# Designing a minibinder for a FeoC domain protein

The target is the transcriptional regulator HTH-type FeoC domain-containing protein from Chlorobiaceae.

Target sequence: MTLTDIRDYLRQERSASLKEISSHFKADASLVESMLDQWILKGRVVARRSDASGSACCGKCGGAGHVRYEWVG

Starting binder: SSLKDKLAIMETLNTFLFIVDAIENNDKDAEKELKILQKFPKKHQKEAIKEFKKYWLKHRKDLKKKAKTKENKKAFEVIEKLVKNQ

Computed backbone of the complex, before any changes:
Amino acid sequence: MTLTDIRDYLRQERSASLKEISSHFKADASLVESMLDQWILKGRVVARRSDASGSACCGKCGGAGHVRYEWVG
Amino acid sequence: SSLKDKLAIMETLNTFLFIVDAIENNDKDAEKELKILQKFPKKHQKEAIKEFKKYWLKHRKDLKKKAKTKENKKAFEVIEKLVKNQ
């Protein structure tokens, strides 16, 4: 699994979570995260935190968010 | 020492792949990344090419078409020669 493998996967899927990418490549999540950080630095990928869908303003609502990586380049 | 070699080979491979991305997006960074690549030890370049060659051979025709600028066309030819000579 290489930088272009992750790039090509995410470009095809448009968005994916860290778990989805790690599972697809059967790769360590920290390695996958490191590679995604490289693409974020290049401006090809953004990490988007999924907020809880409510307008709930308490801190617990904010803690339920999920991070998805999106291809933007 | 073995760990240091593996990390340097991975860094070399990543530089190859950044050149590919720059060519694909018609980005001027390809020349900068190519200069970085050429400073890596030849031993590490040869090892990185073993993995990189798989991607290159699969995509080289499309990448050749996408290399529009003089700088990116030159970068394409340098990489092509490196892969061919391995």
């Amino acid at each position: 699994m290489t930088l272009t493998d992750i790039r090509d996967y995410l470009r095809q899927e448009r968005s994916a979570s860290l778990k989805e990418i790690s599972s697809h490549f059967k790769a360590d999540a920290s390695l996958v995260e490191s590679m995604l950080d490289q693409w974020i630095l290049k401006g090809r990928v953004v990490a988007r935190r999924s907020d809880a869908s409510g307008s709930a303003c308490c801190g617990k609502c904010g803690g339920a968010g999920h991070v998805r990586y999106e291809w933007v380049g | 020492s073995s760990l240091k070699d593996k990390l340097a080979i991975m860094e070399t491979l990543n530089t190859f792949l950044f050149i590919v991305d720059a060519i694909e997006n018609n980005d001027k960074d390809a020349e900068k990344e190519l200069k970085i690549l050429q400073k890596f030890p030849k031993k590490h370049q040869k090892e990185a090419i073993k993995e990189f060659k798989k991607y290159w051979l699969k995509h080289r025709k499309d990448l050749k078409k996408k290399a529009k600028t003089k700088e990116n066309k030159k970068a394409f030819e340098v990489i092509e020669k490196l892969v061919k000579n391995q």

All structures and outcomes here are computed by comparing predicted interfaces, not measured.

## Trial 1

What follows from changing binder leucine 13 to phenylalanine and phenylalanine 18 to lysine in helix 1, plus glutamate 33 to lysine in helix 2?

Prediction: The variant ranks lower than the start. Neither docks convincingly, so contacts cannot explain the difference.

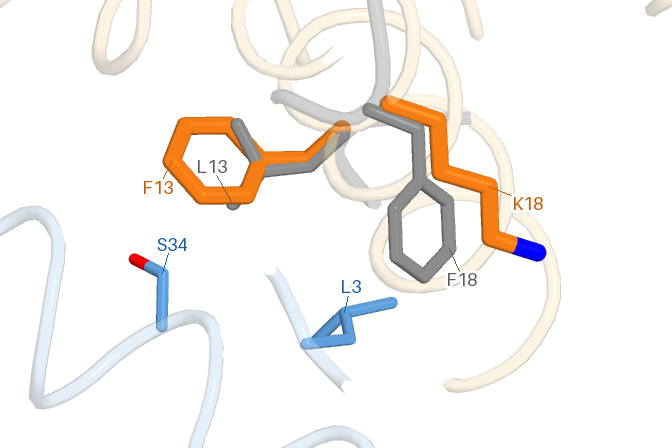
Leucine 13 to phenylalanine and phenylalanine 18 to lysine near target Leu3 and Ser34, with the old binder overlaid on the new pose (old side chains gray, new orange, target blue). The close-ups each come from a single predicted structure, whose polar contacts are dashed; the text follows the consensus of the predictions, so the two can differ.

## Trial 2

What about aspartate 21 to glutamate and glutamate 24 to tyrosine, both in helix 1?

Prediction: The pair is predicted to be harmful. The binder's placement remains uncertain, offering no explanation, and the start stays.

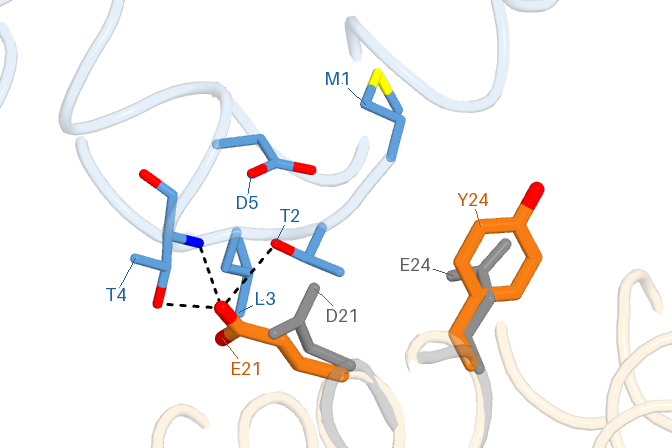
Aspartate 21 to glutamate and glutamate 24 to tyrosine near target Met1 to Asp5, with the old binder overlaid on the new pose.

## Trial 3

Suppose only leucine 17 to tyrosine is tried, in helix 1?

Prediction: This is predicted to stabilize the complex greatly, and becomes the best design so far. A well-defined pose appears, with Tyr17 against target Thr2 and Leu3. Its broad ring and polar tip plausibly suit this partly greasy, partly polar patch.

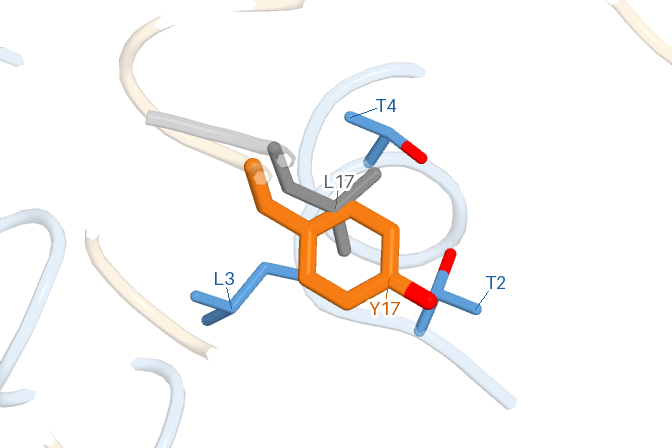
Leucine 17 to tyrosine beside target Thr2, Leu3 and Thr4.

## Trial 4

How does tyrosine 17 to arginine compare?

Prediction: Binding is much less likely, by the model, so Tyr17 stays. The ring's contact with target Thr2 and Leu3 gives way to uncertain docking. A flexible, charged chain probably covers that surface poorly.

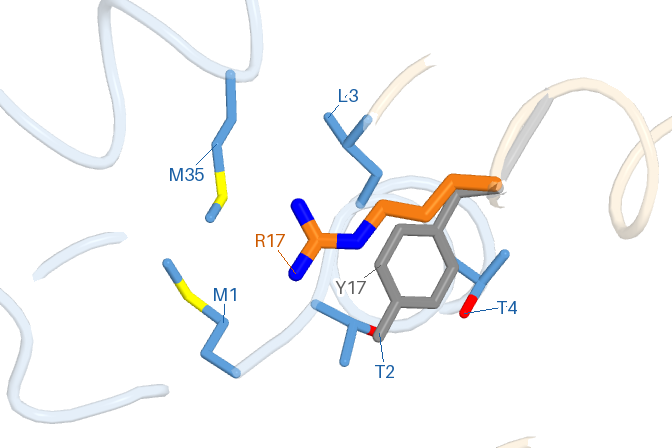
Tyrosine 17 to arginine, overlaid on the earlier pose near target Thr2, Leu3, Thr4 and Met35.

## Trial 5

What happens with phenylalanine 18 to isoleucine, glutamate 24 to glycine and, in the following loop, aspartate 27 to serine?

Prediction: The variant ranks far lower and is dropped. In the best design so far, Phe18 rests against target Leu3, Gln38, Trp39 and Lys42, while Glu24 and Asp27 form salt bridges with target Arg7 and Arg44, respectively. No reliable pose survives, and lost packing, lost charges or both could be responsible.

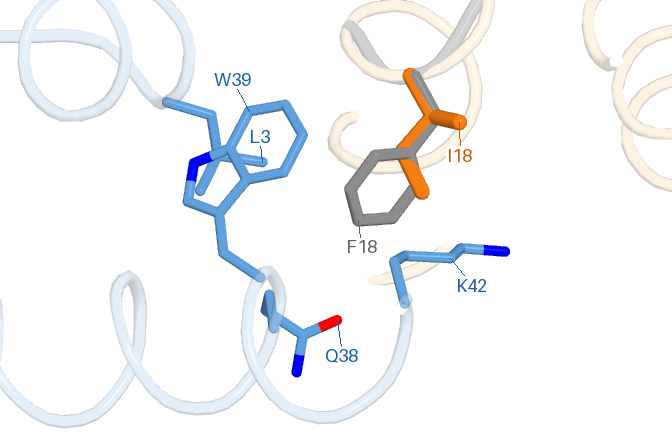
Phenylalanine 18 to isoleucine, overlaid on the earlier pose near target Leu3, Gln38, Trp39 and Lys42.

## Trial 6

What do asparagine 14 to glutamate, in helix 1, and aspartate 27 to glutamine do?

Prediction: Together they are predicted to be very harmful, and neither is kept. Docking becomes unclear. Asn14 lies against target Leu3 and Gln38, where a charge may be unwelcome, but neutral Gln27 also forfeits the salt bridge to target Arg44.

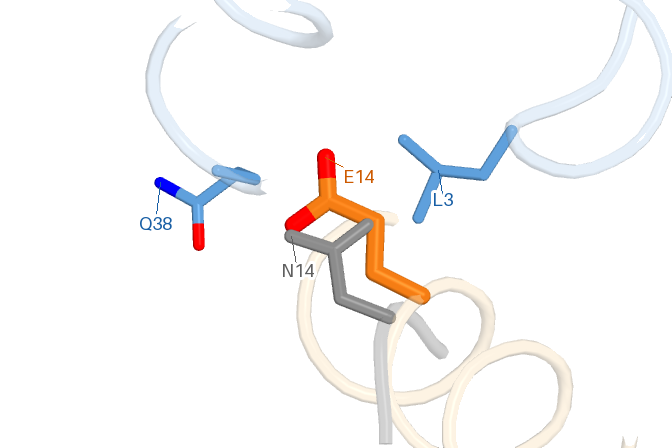
Asparagine 14 to glutamate beside target Leu3 and Gln38.

## Trial 7

And aspartate 21 to lysine with tyrosine 55 to lysine, in helix 3?

Prediction: The discarded pair is predicted to destabilize the complex severely. Asp21 pairs with target Arg7 and Arg44 and leans on target Trp39; Tyr55 hydrogen-bonds to target Thr4. The variant has no settled pose. Lys21 would probably repel the arginines, though its effect is not isolated.

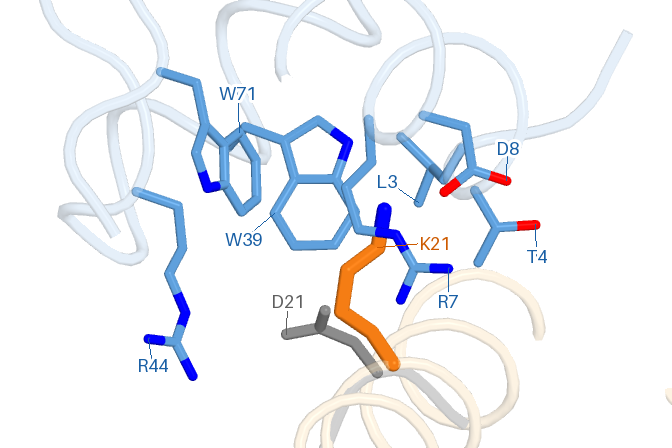
Aspartate 21 to lysine, overlaid on the earlier pose near target Arg7, Trp39, Arg44 and Trp71.

## Trial 8

Where do asparagine 14 to isoleucine and tyrosine 55 to glutamine lead?

Prediction: The variant ranks far lower and is set aside, its placement uncertain. Branched, nonpolar isoleucine may fit differently against target Leu3 and Gln38, and glutamine may not reach target Thr4 as Tyr55 does. Either could matter.

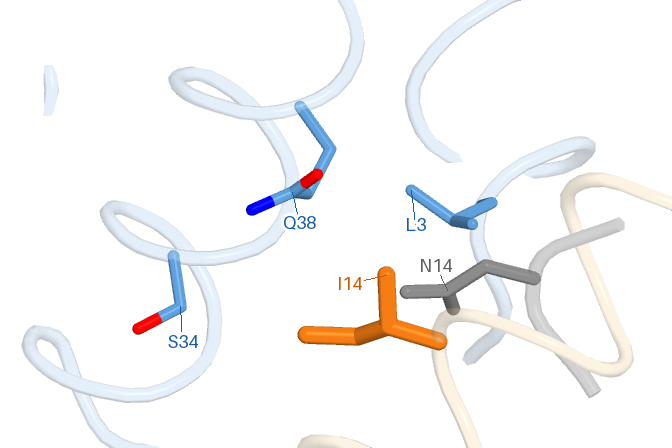
Asparagine 14 to isoleucine near target Leu3, Ser34 and Gln38.

## Trial 9

What comes of asparagine 25 to serine, in helix 1, with lysine 74 to glutamate, in helix 4?

Prediction: The pair is predicted to be helpful, and both are carried forward. Asn25 only grazes target Arg11 and Arg44, whereas Ser25 hydrogen-bonds to Arg44. Position 74 has no lasting target contact either way. The new bond is a plausible cause, but the replacements are not tested separately.

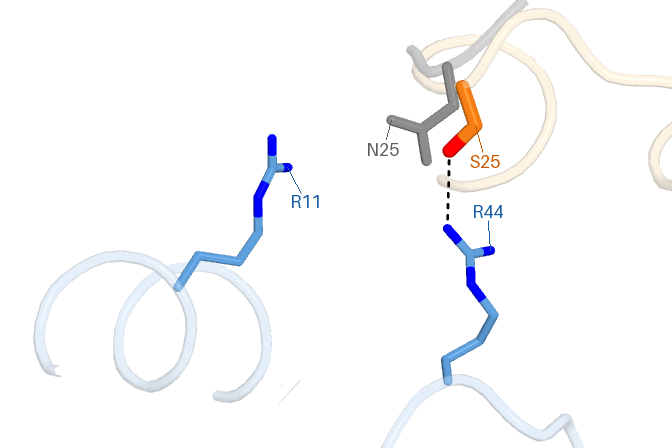
Asparagine 25 to serine near target Arg11 and Arg44.

## Trial 10

What if tyrosine 17 to leucine and serine 25 to asparagine restore the starting residues there?

Prediction: The model finds binding much less likely, so neither reversal stays. The defined pose disappears, along with the packing on target Thr2 and Leu3 and the hydrogen bond to target Arg44. Since Asn25 allowed docking earlier, losing Tyr17 is probably the larger problem.

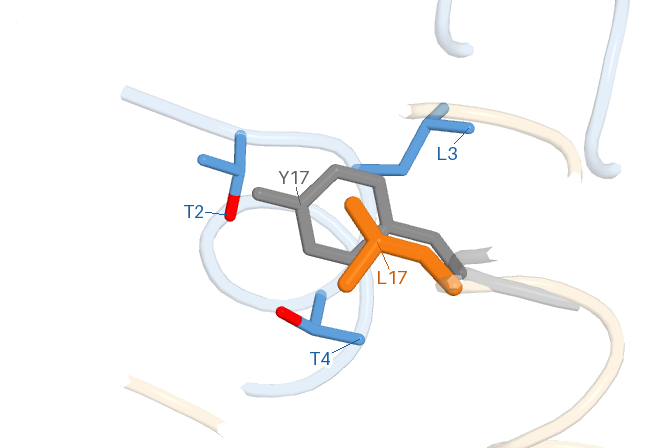
Tyrosine 17 to leucine beside target Thr2, Leu3 and Thr4.

## Trial 11

How does the binder respond to asparagine 26 to glycine in the loop, isoleucine 36 to glutamate in helix 2 and valine 78 to tyrosine in helix 4?

Prediction: It ranks higher and becomes the best design so far. Ile36 merely brushes target Lys42, and none of the new residues touches the target consistently. The contacts do not explain this gain.

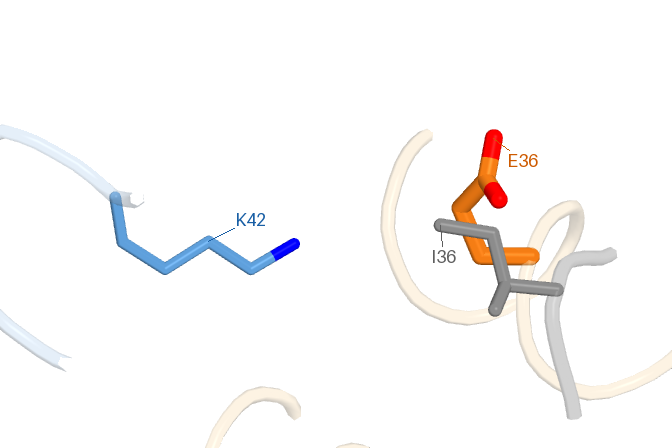
Isoleucine 36 to glutamate near target Lys42.

## Trial 12

What does phenylalanine 18 to isoleucine do by itself?

Prediction: The replacement is predicted to be harmful, so Phe18 stays. Ile18 still meets target Leu3, Trp39 and Lys42, but misses target Gln38, and binder Asn14 loses its hydrogen bond to that glutamine. A new salt bridge from binder Glu36 to target Lys42 does not compensate. The larger ring seems to fill this site better.

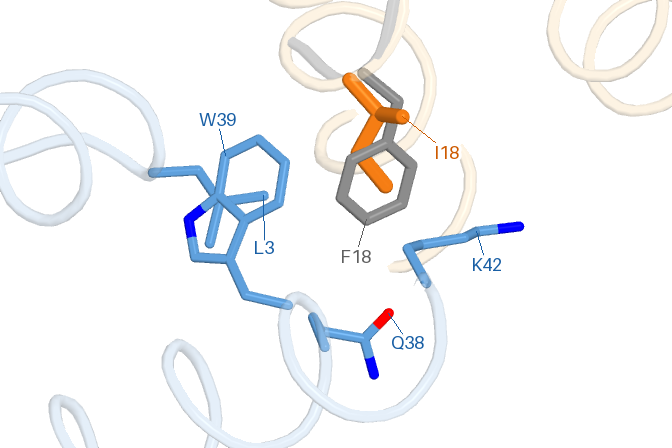
Phenylalanine 18 to isoleucine among target Leu3, Gln38, Trp39 and Lys42.

## Trial 13

What about combining tyrosine 17 to glutamate, phenylalanine 18 to leucine and serine 25 to asparagine?

Prediction: The combination ranks far lower and is abandoned. It removes the rings covering target Thr2 to Thr4 and the Trp39 region, plus the serine bonded to target Arg44. No dependable pose remains, and the blame cannot be divided.

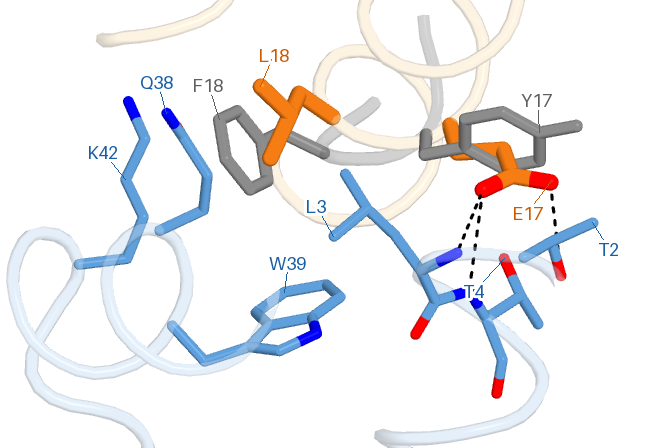
Tyrosine 17 to glutamate and phenylalanine 18 to leucine near target Thr2 to Thr4, Gln38, Trp39 and Lys42.

## Trial 14

How does phenylalanine 18 to leucine fare alongside lysine 43 to glutamate in helix 3 and asparagine 72 to leucine in helix 4?

Prediction: The set is predicted to destabilize the complex greatly and is not kept. Like isoleucine, Leu18 misses target Gln38. Binder Asn14 and Ser25 lose their hydrogen bonds to target Gln38 and Arg44, although binder Lys28 no longer crowds that arginine's like charge. Positions 43 and 72 make no sustained target contact, but could contribute indirectly.

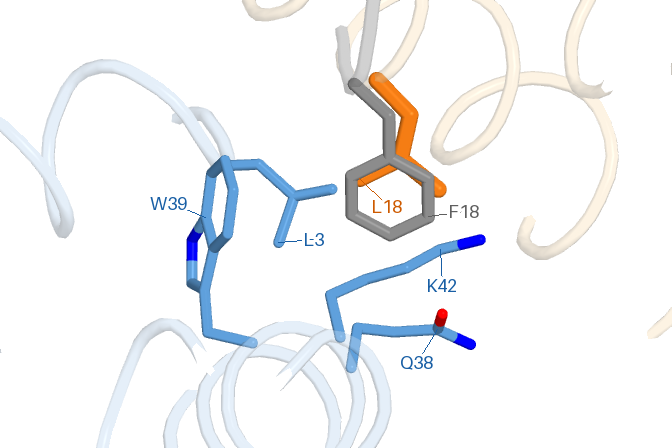
Phenylalanine 18 to leucine among target Leu3, Gln38, Trp39 and Lys42.

## Trial 15

What results from valine 20 to threonine, aspartate 21 to glycine and glutamate 33 to tyrosine?

Prediction: By the model, this variant is far less likely to bind, and it is dropped. Val20 only skims target Thr4, but Asp21 bridges target Arg7 and Arg44, and Glu33 pairs with target Lys42. Removing these acids may explain why docking becomes uncertain; glycine could also loosen helix 1.

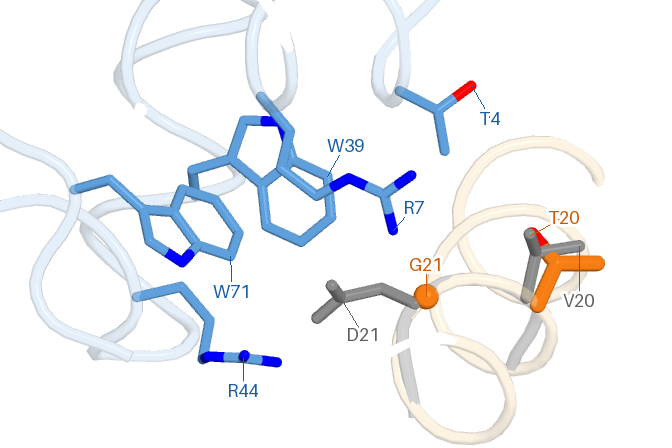
Valine 20 to threonine and aspartate 21 to glycine, overlaid on the earlier pose near target Thr4, Arg7, Trp39 and Arg44.

## Trial 16

What is the effect of tyrosine 17 to phenylalanine, phenylalanine 18 to leucine and tyrosine 55 to tryptophan?

Prediction: These are predicted to be very harmful together, and none is retained. Phe17 keeps target Thr2 and Thr4 but loses Leu3. Leu18 and binder Asn14 again let go of target Gln38, Trp55 gives up the hydrogen bond to target Thr4, and binder Lys32 approaches the like-charged target Lys42. Several small losses may add up.

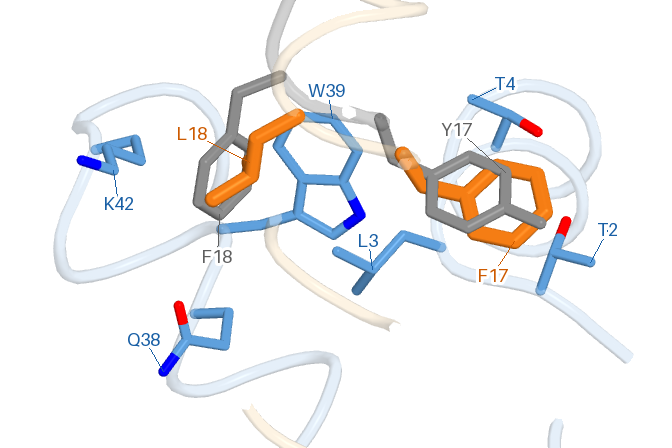
Tyrosine 17 to phenylalanine and phenylalanine 18 to leucine near target Thr2 to Thr4, Gln38, Trp39 and Lys42.

## Trial 17

What happens with glutamate 33 to tyrosine and tyrosine 55 to phenylalanine?

Prediction: The variant ranks far lower and is left behind. Tyr33 rests on target Lys42 in place of a salt bridge. Phe55, lacking a hydroxyl, trades the hydrogen bond to target Thr4 for faint contact with Thr2 and Thr4. Binder Asn14 also loses its bond to target Gln38. These polar losses apparently outweigh any relief from binder Lys28 leaving target Arg44.

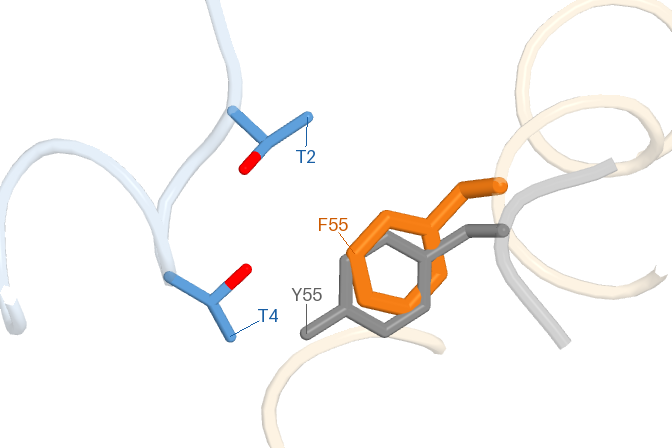
Tyrosine 55 to phenylalanine near target Thr2 and Thr4.

## What this target wants

The overall best comes from trial 11. It ranks far higher than the start and has a confidently predicted interface.

Final binder: SSLKDKLAIMETLNTFYFIVDAIESGDKDAEKELKELQKFPKKHQKEAIKEFKKYWLKHRKDLKKKAKTKENKEAFEYIEKLVKNQ

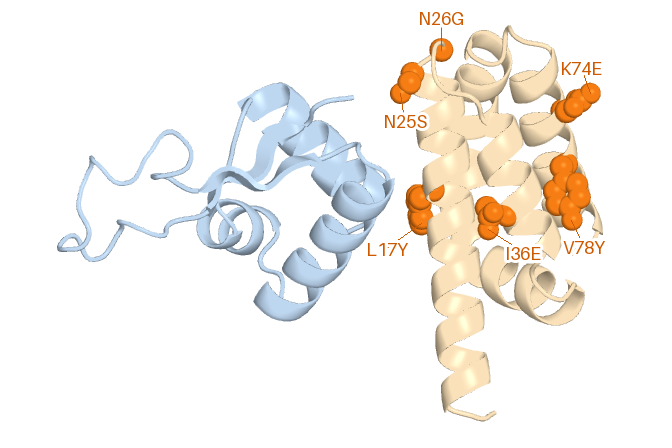
The final complex, with the target pale blue, the binder pale orange and side chains that differ from the start as orange spheres.

The predictions favor neighboring aromatic rings on binder helix 1: Tyr17 over target Thr2, Leu3 and Thr4, and Phe18 against target Leu3, Gln38, Trp39 and Lys42. Single replacements support both.

Around them, the predictions favor acids facing the target's positive charges: Asp21 at Arg7 and Arg44, Glu24 at Arg7, and Glu33 at Lys42. They also favor hydrogen bonds from binder Asn14, Ser25 and Tyr55 to target Gln38, Arg44 and Thr4, respectively. This evidence is less direct, because those positions change only in combinations.

By the model, the things to avoid are charged or aliphatic residues at binder position 17, smaller side chains at 18, and combinations that strip away these acids or hydrogen-bonding groups.